Q: How does this 77-residue minibinder sit on its target, a C1q domain-containing protein from Pinctada imbricata?

Target: MAPIAFFAELGHTLDKPNVGSPVIFDVVHLNDGNAYNNIHGVFTAPVSGLYHFTLELASPNEGSALHKVRVQMMRSWYVVGYVFLDGDGPYWSKSSATATLHLSRGDDIWVKVMYRDGQAQIAGSSYHSIFSGFLIRSV

Starting binder: DEEKKELIEKLIADFLNNGYSEEYLDFFSALYVALLKGEDLSSEELIEILKEFVDYKGFDASDYEIMLSFLKKYGLI

This is the structural model for those sequences.
Amino acid sequence: MAPIAFFAELGHTLDKPNVGSPVIFDVVHLNDGNAYNNIHGVFTAPVSGLYHFTLELASPNEGSALHKVRVQMMRSWYVVGYVFLDGDGPYWSKSSATATLHLSRGDDIWVKVMYRDGQAQIAGSSYHSIFSGFLIRSV
Amino acid sequence: DEEKKELIEKLIADFLNNGYSEEYLDFFSALYVALLKGEDLSSEELIEILKEFVDYKGFDASDYEIMLSFLKKYGLI
């Protein structure tokens, strides 16, 4: 069986992303098995099995004060992880979440904006914000 | 379809403007993503998924009725 794995990044900085919206990691570096859709920002499990996912975000700061953005890693309708980028100073912040999950074929893994405040930004390009995953073993 | 996607966007905005729990948005955001993918969910399927979501979250009957009323208000069921 060919490998199932993806690695994508956010191509452009998102400014004040809408709460409830998906974060679309649109720049694809790897998409073996073509299970990741970079138009919608969704990984869909093509086979039932054990999977691993990594989500890492950076929040830039161009000298602003309050800048908060929080996202959730979603398995279809359910939260499986969080990334909080809470800041109030002239510093970039960076945070990550991972999840190891048994998925059924057709389960979606995607990233949802949970909360934002102030100069909320998610840094794009240069691998600042990435979303990746792979199949460990099918069932 | 495009009409359902537009209705979900209005529903999400309505929830946020009324200060309802952001945990309800997990359901409506996931519905939005499903519609973006072209999934065709019947009213019966939506109601069943909502019941499962309510049970998963530990929500009660009043939460279910609030969320169900929004599905009805925006013509999704």

A: Mostly through its second helix. Binder Asp26 and Lys37 form salt bridges with target Lys112 and Asp108, and binder Ser29 hydrogen-bonds to the backbone of target Gly20. Binder Phe27, Ala30 and Leu31, with Ile49 from helix 3, gather around target Trp77, while helix 1 reaches target Val19. All structures and binding changes here are computed, not measured, and reflect how a prediction model rates each interface.

Q: In binder helix 3, Tyr56 rests against target Tyr78, while Lys57 has no steady partner. Do p.Tyr56Glu and p.Lys57Met bring about stronger binding?

A: Yes, stronger binding is predicted, and this variant becomes the baseline, the design that edits build on. Glu56 hydrogen-bonds to target Tyr78, and Met57 grazes it. Binder Phe53 also settles against target Trp77 as binder Leu31 leaves it. The hydrogen bond may help, but neither edit can be credited alone.

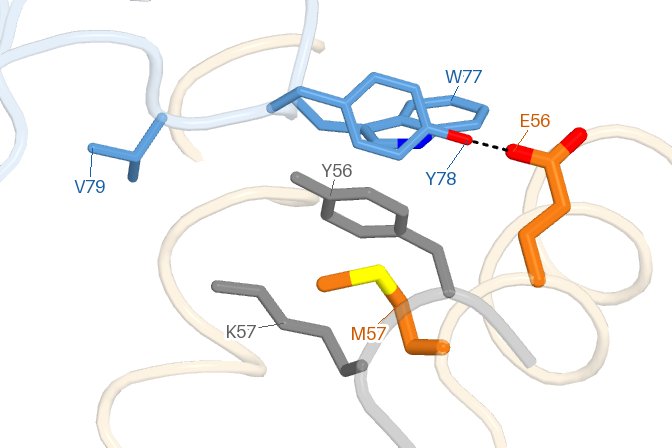
Binder edits p.Tyr56Glu and p.Lys57Met beside target Trp77, Tyr78 and Val79, with old side chains gray, new ones orange and target residues blue. Dashes in these pictures mark polar contacts in a single prediction; the text goes by what most predictions agree on, which may be fewer bonds.

Q: Binder Leu16 touches target Val19, and binder Ala30 lies against target Trp77. Do p.Leu16Phe and p.Ala30Ile raise, lower or preserve binding?

A: They lower predicted binding sharply, leaving no reliable pose to inspect. Both add bulk, and a branched isoleucine may not fit where alanine meets the tryptophan ring.

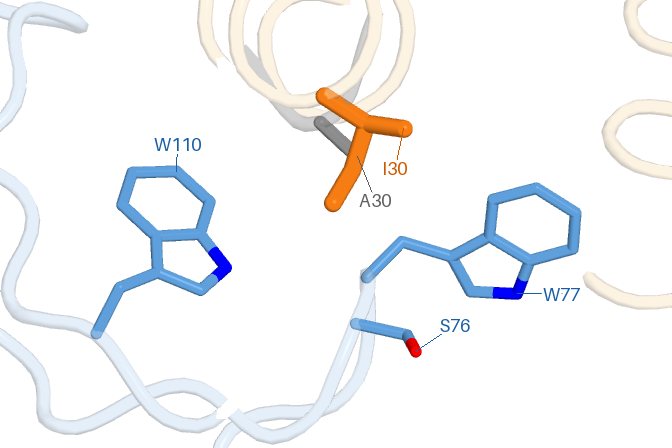
Binder edit p.Ala30Ile with target Ser76, Trp77 and Trp110.

Q: Tell me whether p.Leu16Ala, at that Val19 contact, affects binding alongside p.Ala34Pro, at a helix 2 position with no steady target contact.

A: It seems to: modelled binding weakens. Ala16 still touches target Val19, and Pro34 gains no partner. Proline lacks the backbone hydrogen that a helix needs, so strain in the main binding helix is the likelier cause.

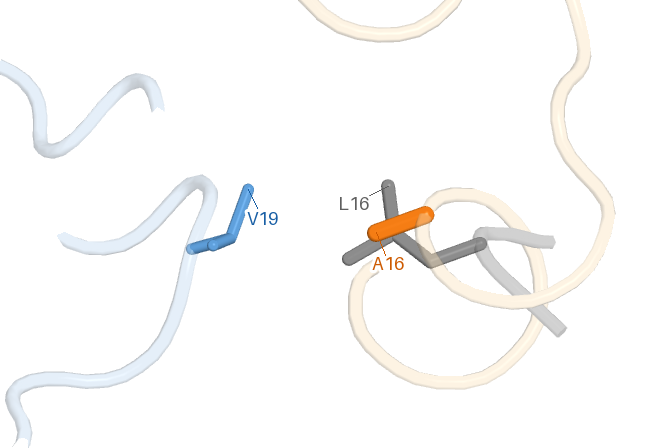
Binder edit p.Leu16Ala with target Val19.

Q: Binder Asp26 pairs with target Lys112 and touches target Met74 and Trp77; binder Phe53 also meets that tryptophan. Does the variant with p.Asp26Ile and p.Phe53Thr weaken or strengthen the association?

A: It greatly weakens the predicted association, and the binder's placement becomes uncertain. Plausibly the lysine loses a polar partner just as the tryptophan loses an aromatic neighbour.

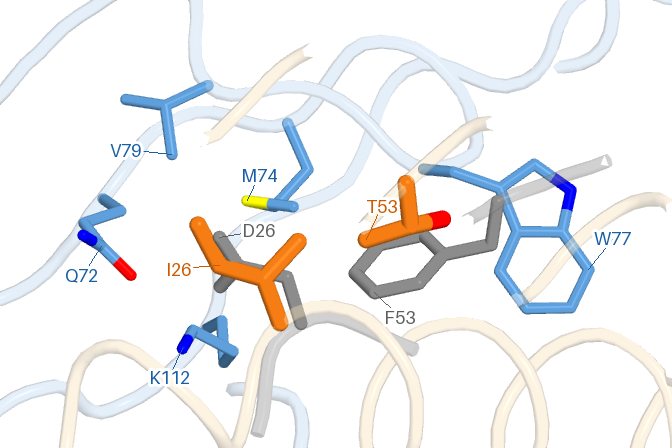
Binder edits p.Asp26Ile and p.Phe53Thr with target Met74, Trp77 and Lys112.

Q: Binder Leu36 lies against target Pro22 and His40, and binder Glu56 hydrogen-bonds to target Tyr78. Is p.Leu36Glu with p.Glu56Arg an upgrade over the baseline?

A: No, it's a predicted downgrade. Glu36 keeps a backbone hydrogen bond to target His40 but loses the leucine's packing. Arg56 touches target Tyr78 without the hydrogen bond, and binder Asp26 and Phe53 slip off target Trp77. Any of these losses could contribute.

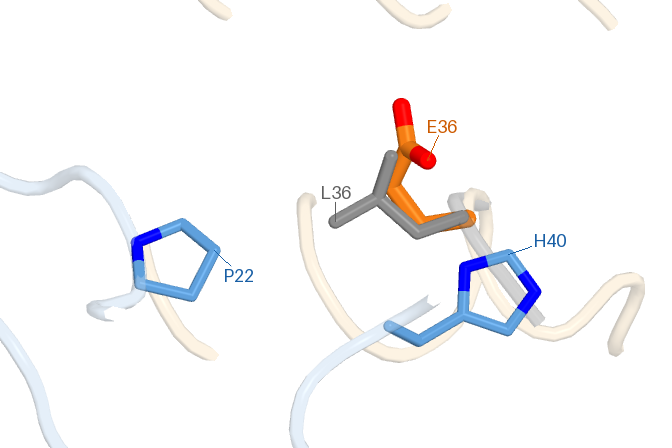
Binder edit p.Leu36Glu with target Pro22 and His40.

Q: Does p.Leu36Phe, at the same Pro22 and His40 patch, strengthen binding when paired with p.Ile49Ser, where the binder's isoleucine meets target Trp77?

A: No, computed binding weakens severely, with no dependable pose. Serine offers the tryptophan little nonpolar surface, and phenylalanine may be too bulky for the leucine's place.

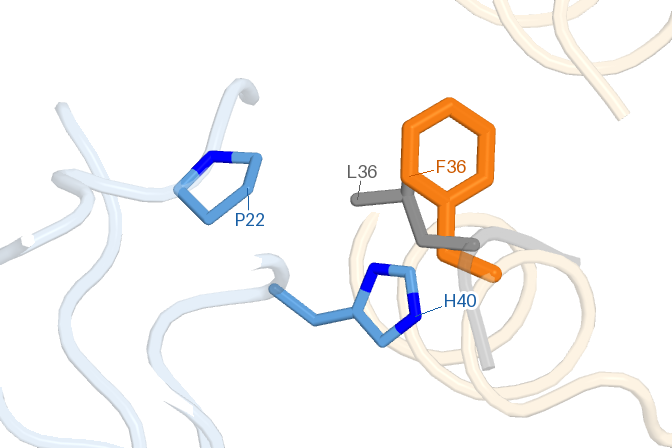
Binder edit p.Leu36Phe with target Pro22 and His40.

Q: Binder Lys37 pairs with target Asp108, and binder Ile49 sits against target Trp77. Indicate whether p.Lys37Tyr with p.Ile49Arg raises, lowers or preserves binding.

A: It lowers predicted binding by a wide margin, and no clear arrangement emerges. Tyrosine cannot keep the salt bridge, and arginine puts charge into a hydrophobic contact, so either could be responsible.

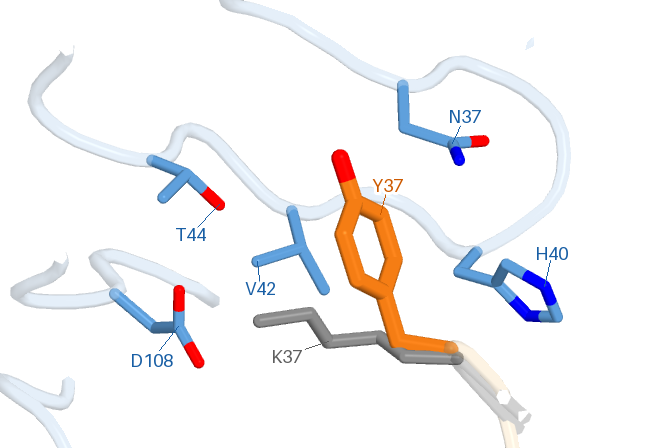
Binder edit p.Lys37Tyr with target His40, Thr44 and Asp108.

Q: Binder Ile12, in helix 1, only brushes target Val19 and Gly20. Does p.Ile12Tyr affect binding when combined with p.Lys37Asn at the salt bridge to target Asp108?

A: It seems to: modelled binding is far weaker, and the pose is unresolved. Asparagine is shorter than lysine and uncharged. Both variants that remove binder Lys37 fare badly, suggesting that its charge matters, though each carries another edit.

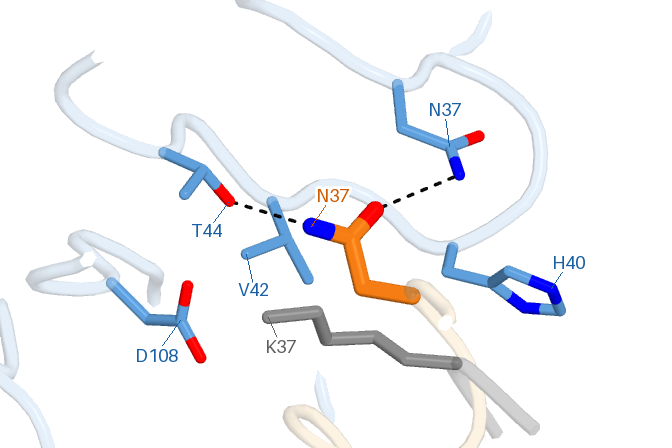
Binder edit p.Lys37Asn with target His40, Thr44 and Asp108.

Q: Binder Asn17, in helix 1, makes no lasting contact with the target. Does p.Asn17Glu weaken or strengthen the association?

A: It does neither appreciably in the prediction, so the baseline stays. Glu17 finds no partner either, which probably explains why the added charge matters so little.

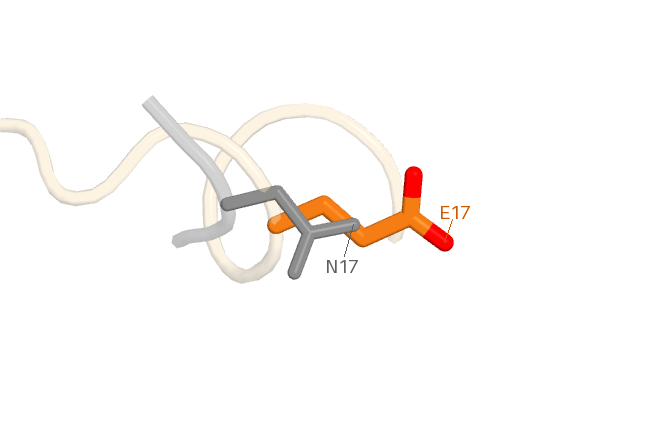
Binder edit p.Asn17Glu, with no target residue near enough to draw.

Q: Binder Asp26 has its salt bridge to target Lys112 and lies against target Met74 and Trp77. Is p.Asp26Asn an upgrade?

A: Yes, it's a predicted upgrade, and it joins the baseline. Asn26 keeps both packing contacts and hydrogen-bonds to the lysine, while binder Glu22 gains a hydrogen bond to target Gln72. A neutral amide may be easier than a charged carboxylate to tuck beside methionine and tryptophan, because it gives up its surrounding water more readily.

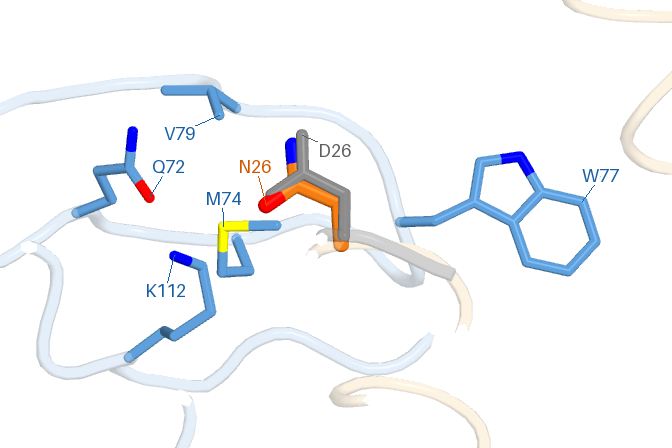
Binder edit p.Asp26Asn with target Gln72, Met74, Trp77 and Lys112.

Q: Binder Tyr32 leans on target Pro22, and binder Glu56 hydrogen-bonds to target Tyr78. Do p.Tyr32Gln and p.Glu56Met give stronger binding than the baseline?

A: No, binding is expected to weaken greatly. Gln32 only skims target Gly20, Ser21 and Pro22, and Met56 touches target Tyr78 without a hydrogen bond. Binder Phe27, Val33 and Met57 lose contacts too. Aromatic rings pack well on proline, so the variant probably loosens both that grip and the one at the target's tyrosine.

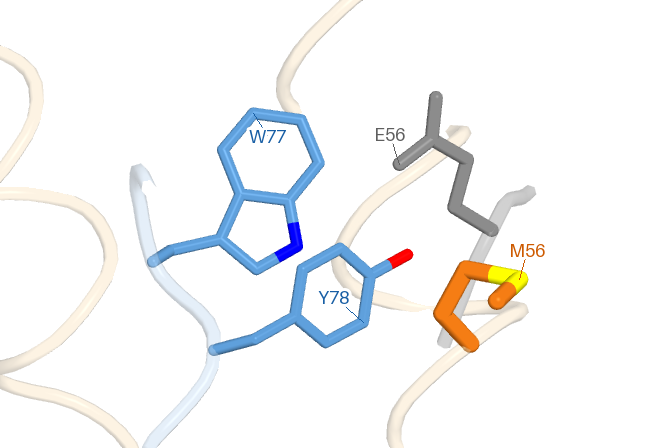
Binder edit p.Glu56Met with target Trp77 and Tyr78.

Q: On this baseline, binder Asn17 still has no steady target partner. Does p.Asn17Glu now raise, lower or preserve binding?

A: It roughly preserves computed binding and is not carried forward. Glu17 again makes no stable contact, consistent with a position outside the interface.

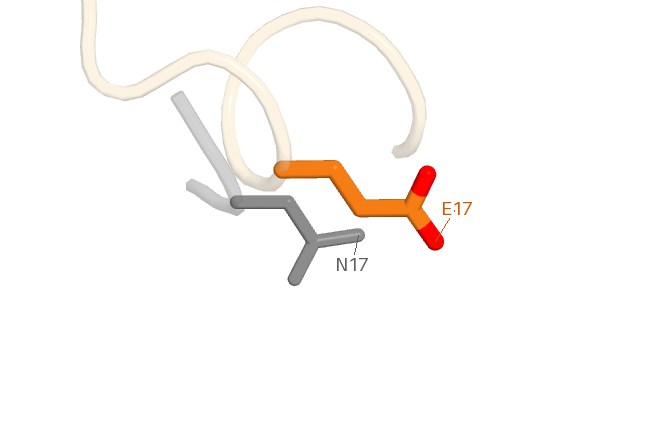
Binder edit p.Asn17Glu, with no target residue within drawing range.

Q: Binder Leu16 touches target Val19, and binder Glu22, in helix 2, hydrogen-bonds to target Gln72. Tell me whether p.Leu16Met and p.Glu22Tyr affect binding.

A: They seem to: predicted binding weakens. Met16 has no steady contact, and Tyr22 merely grazes target Met114 and Tyr115. Such glancing contacts probably cannot replace the lost packing and hydrogen bond.

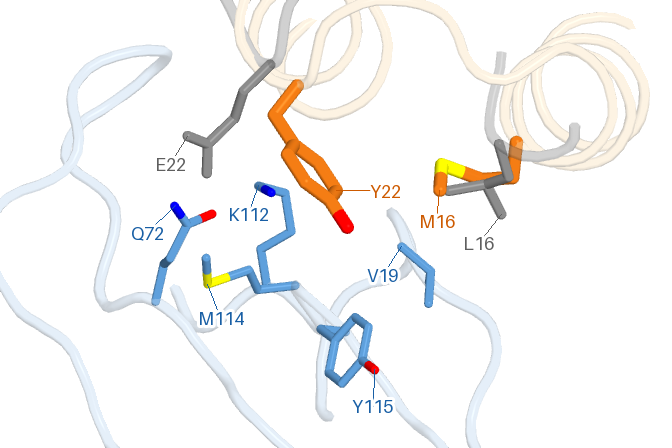
Binder edits p.Glu22Tyr and p.Leu16Met with target Val19, Gln72, Met114 and Tyr115.

Q: What about p.Leu16Ala, at the contact with target Val19, together with p.Asn17Glu at the unpartnered position next door? Does that weaken or strengthen the association?

A: It strengthens the modelled association, and both edits enter the baseline. Ala16 keeps touching target Val19, Glu17 stays unpartnered, and binder Ile12 now rests on target Gly20. Since p.Asn17Glu alone changes little, the alanine is the likely contributor, perhaps letting helix 1 settle closer. That also points to proline as the trouble in the earlier variant with Ala16.

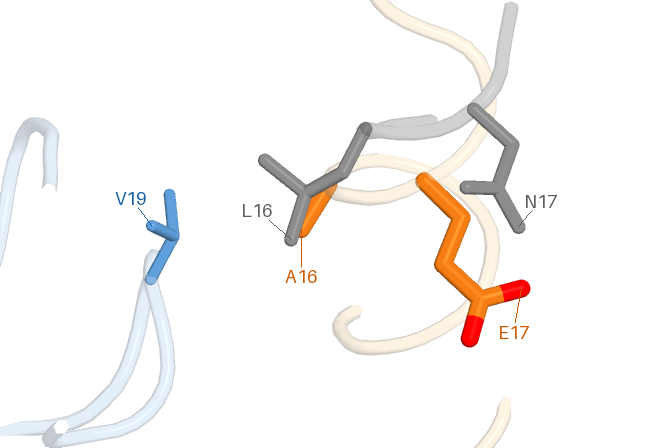
Binder edits p.Leu16Ala and p.Asn17Glu with target Val19.

Q: With binder Ile12 on target Gly20 and binder Ile49 on target Trp77, are p.Ile12Leu and p.Ile49Met an upgrade?

A: Yes, the pair is a predicted upgrade and becomes the baseline. Both new residues keep the same partners. Binder Leu36 packs against target Pro22 but loses its backbone hydrogen bond to target His40, which binder Lys37 now touches. Both edits stay hydrophobic while removing a branch next to the backbone, which may ease the fit, though their shares cannot be separated.

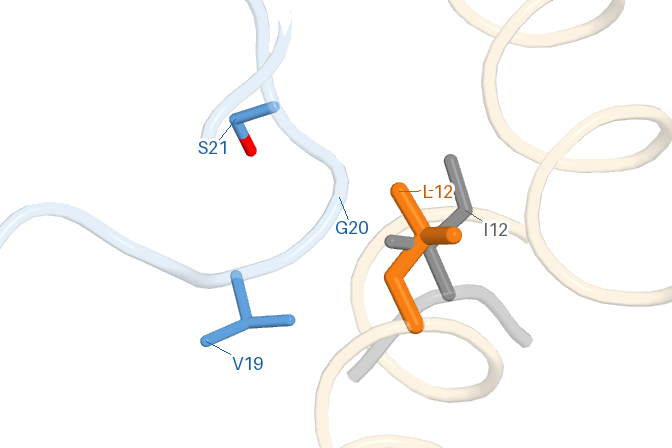
Binder edit p.Ile12Leu with target Val19, Gly20 and Ser21.

Q: Neither binder Ile8, in helix 1, nor Tyr24, in helix 2, steadily touches the target. Do p.Ile8Met and p.Tyr24Gln bring about stronger binding?

A: No, predicted binding weakens. The new residues make no steady contact either, and contacts elsewhere are both gained and lost, so the interface offers no clear explanation. The binder's own packing may be disturbed.

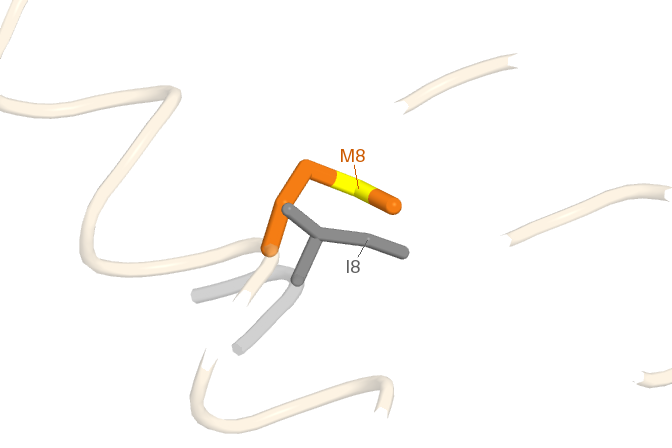
Binder edit p.Ile8Met, with no target residue close enough to show.

Q: Binder Leu36 rests on target Pro22. Does p.Leu36Arg alone raise, lower or preserve binding?

A: It lowers computed binding. Arg36 lies against target His40 and hydrogen-bonds to it and to the backbone of target Ile39, but gives up the proline. Hydrogen bonds must compete with water, and these apparently do not repay the lost nonpolar fit.

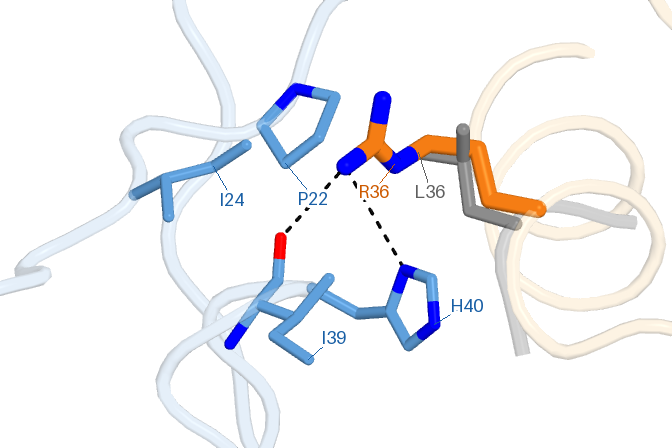
Binder edit p.Leu36Arg with target Pro22, Ile39 and His40.

Q: Does p.Leu36Arg, at that Pro22 contact, affect binding when joined by p.Tyr20Leu, in a binder loop with no steady target contact?

A: It seems to: modelled binding again falls below the baseline. Arg36 engages target Ile39 and His40, Leu20 finds no partner, and binder Ala16 loses target Val19. The arginine could account for the decline, leaving the loop edit's effect unclear.

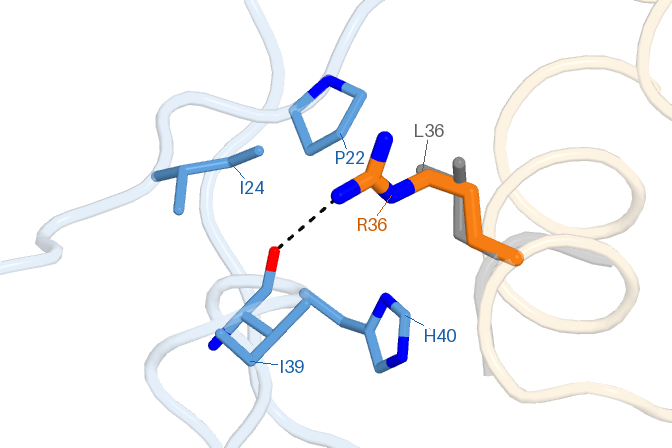
Binder edit p.Leu36Arg beside target Pro22, Ile24, Ile39 and His40.

Q: Which design comes out best overall?

A: The one carrying p.Ile12Leu, p.Leu16Ala, p.Asn17Glu, p.Asp26Asn, p.Ile49Met, p.Tyr56Glu and p.Lys57Met. Its predicted binding is far better than the starting design's, and its interface is modelled with confidence.

Final binder: DEEKKELIEKLLADFAENGYSEEYLNFFSALYVALLKGEDLSSEELIEMLKEFVDEMGFDASDYEIMLSFLKKYGLI

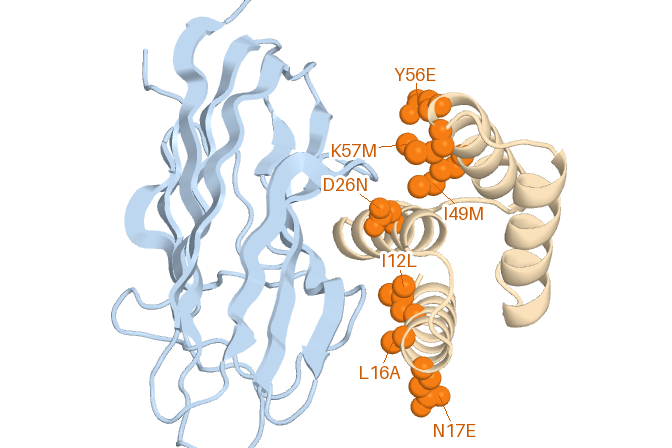
The whole final complex, with the target pale blue, the binder pale orange and side chains that differ from the start as orange spheres.

Q: What does this target want from a binder?

A: The predictions favor a largely nonpolar cradle for target Trp77, built from binder Phe27, Met49, Phe53 and a small Ala30. Along the target loop from Val19 to Pro22, they favor a small Ala16, aliphatic Leu12, Val33 and Leu36, and aromatic Tyr32 on the binder.

Polar partners surround that packing: binder Glu22 for target Gln72, neutral Asn26 for target Lys112, Ser29 for the backbone of target Gly20, positive Lys37 for target Asp108, and Glu56 for target Trp77 and Tyr78.

They disfavor arginine in place of binder Leu36, despite its extra hydrogen bonds. With less certainty, because the edits come in pairs, they also argue against proline in helix 2, bulk at binder position 30, polar residues at 49 or 53, and giving up binder Glu22, Tyr32, Lys37 or Glu56.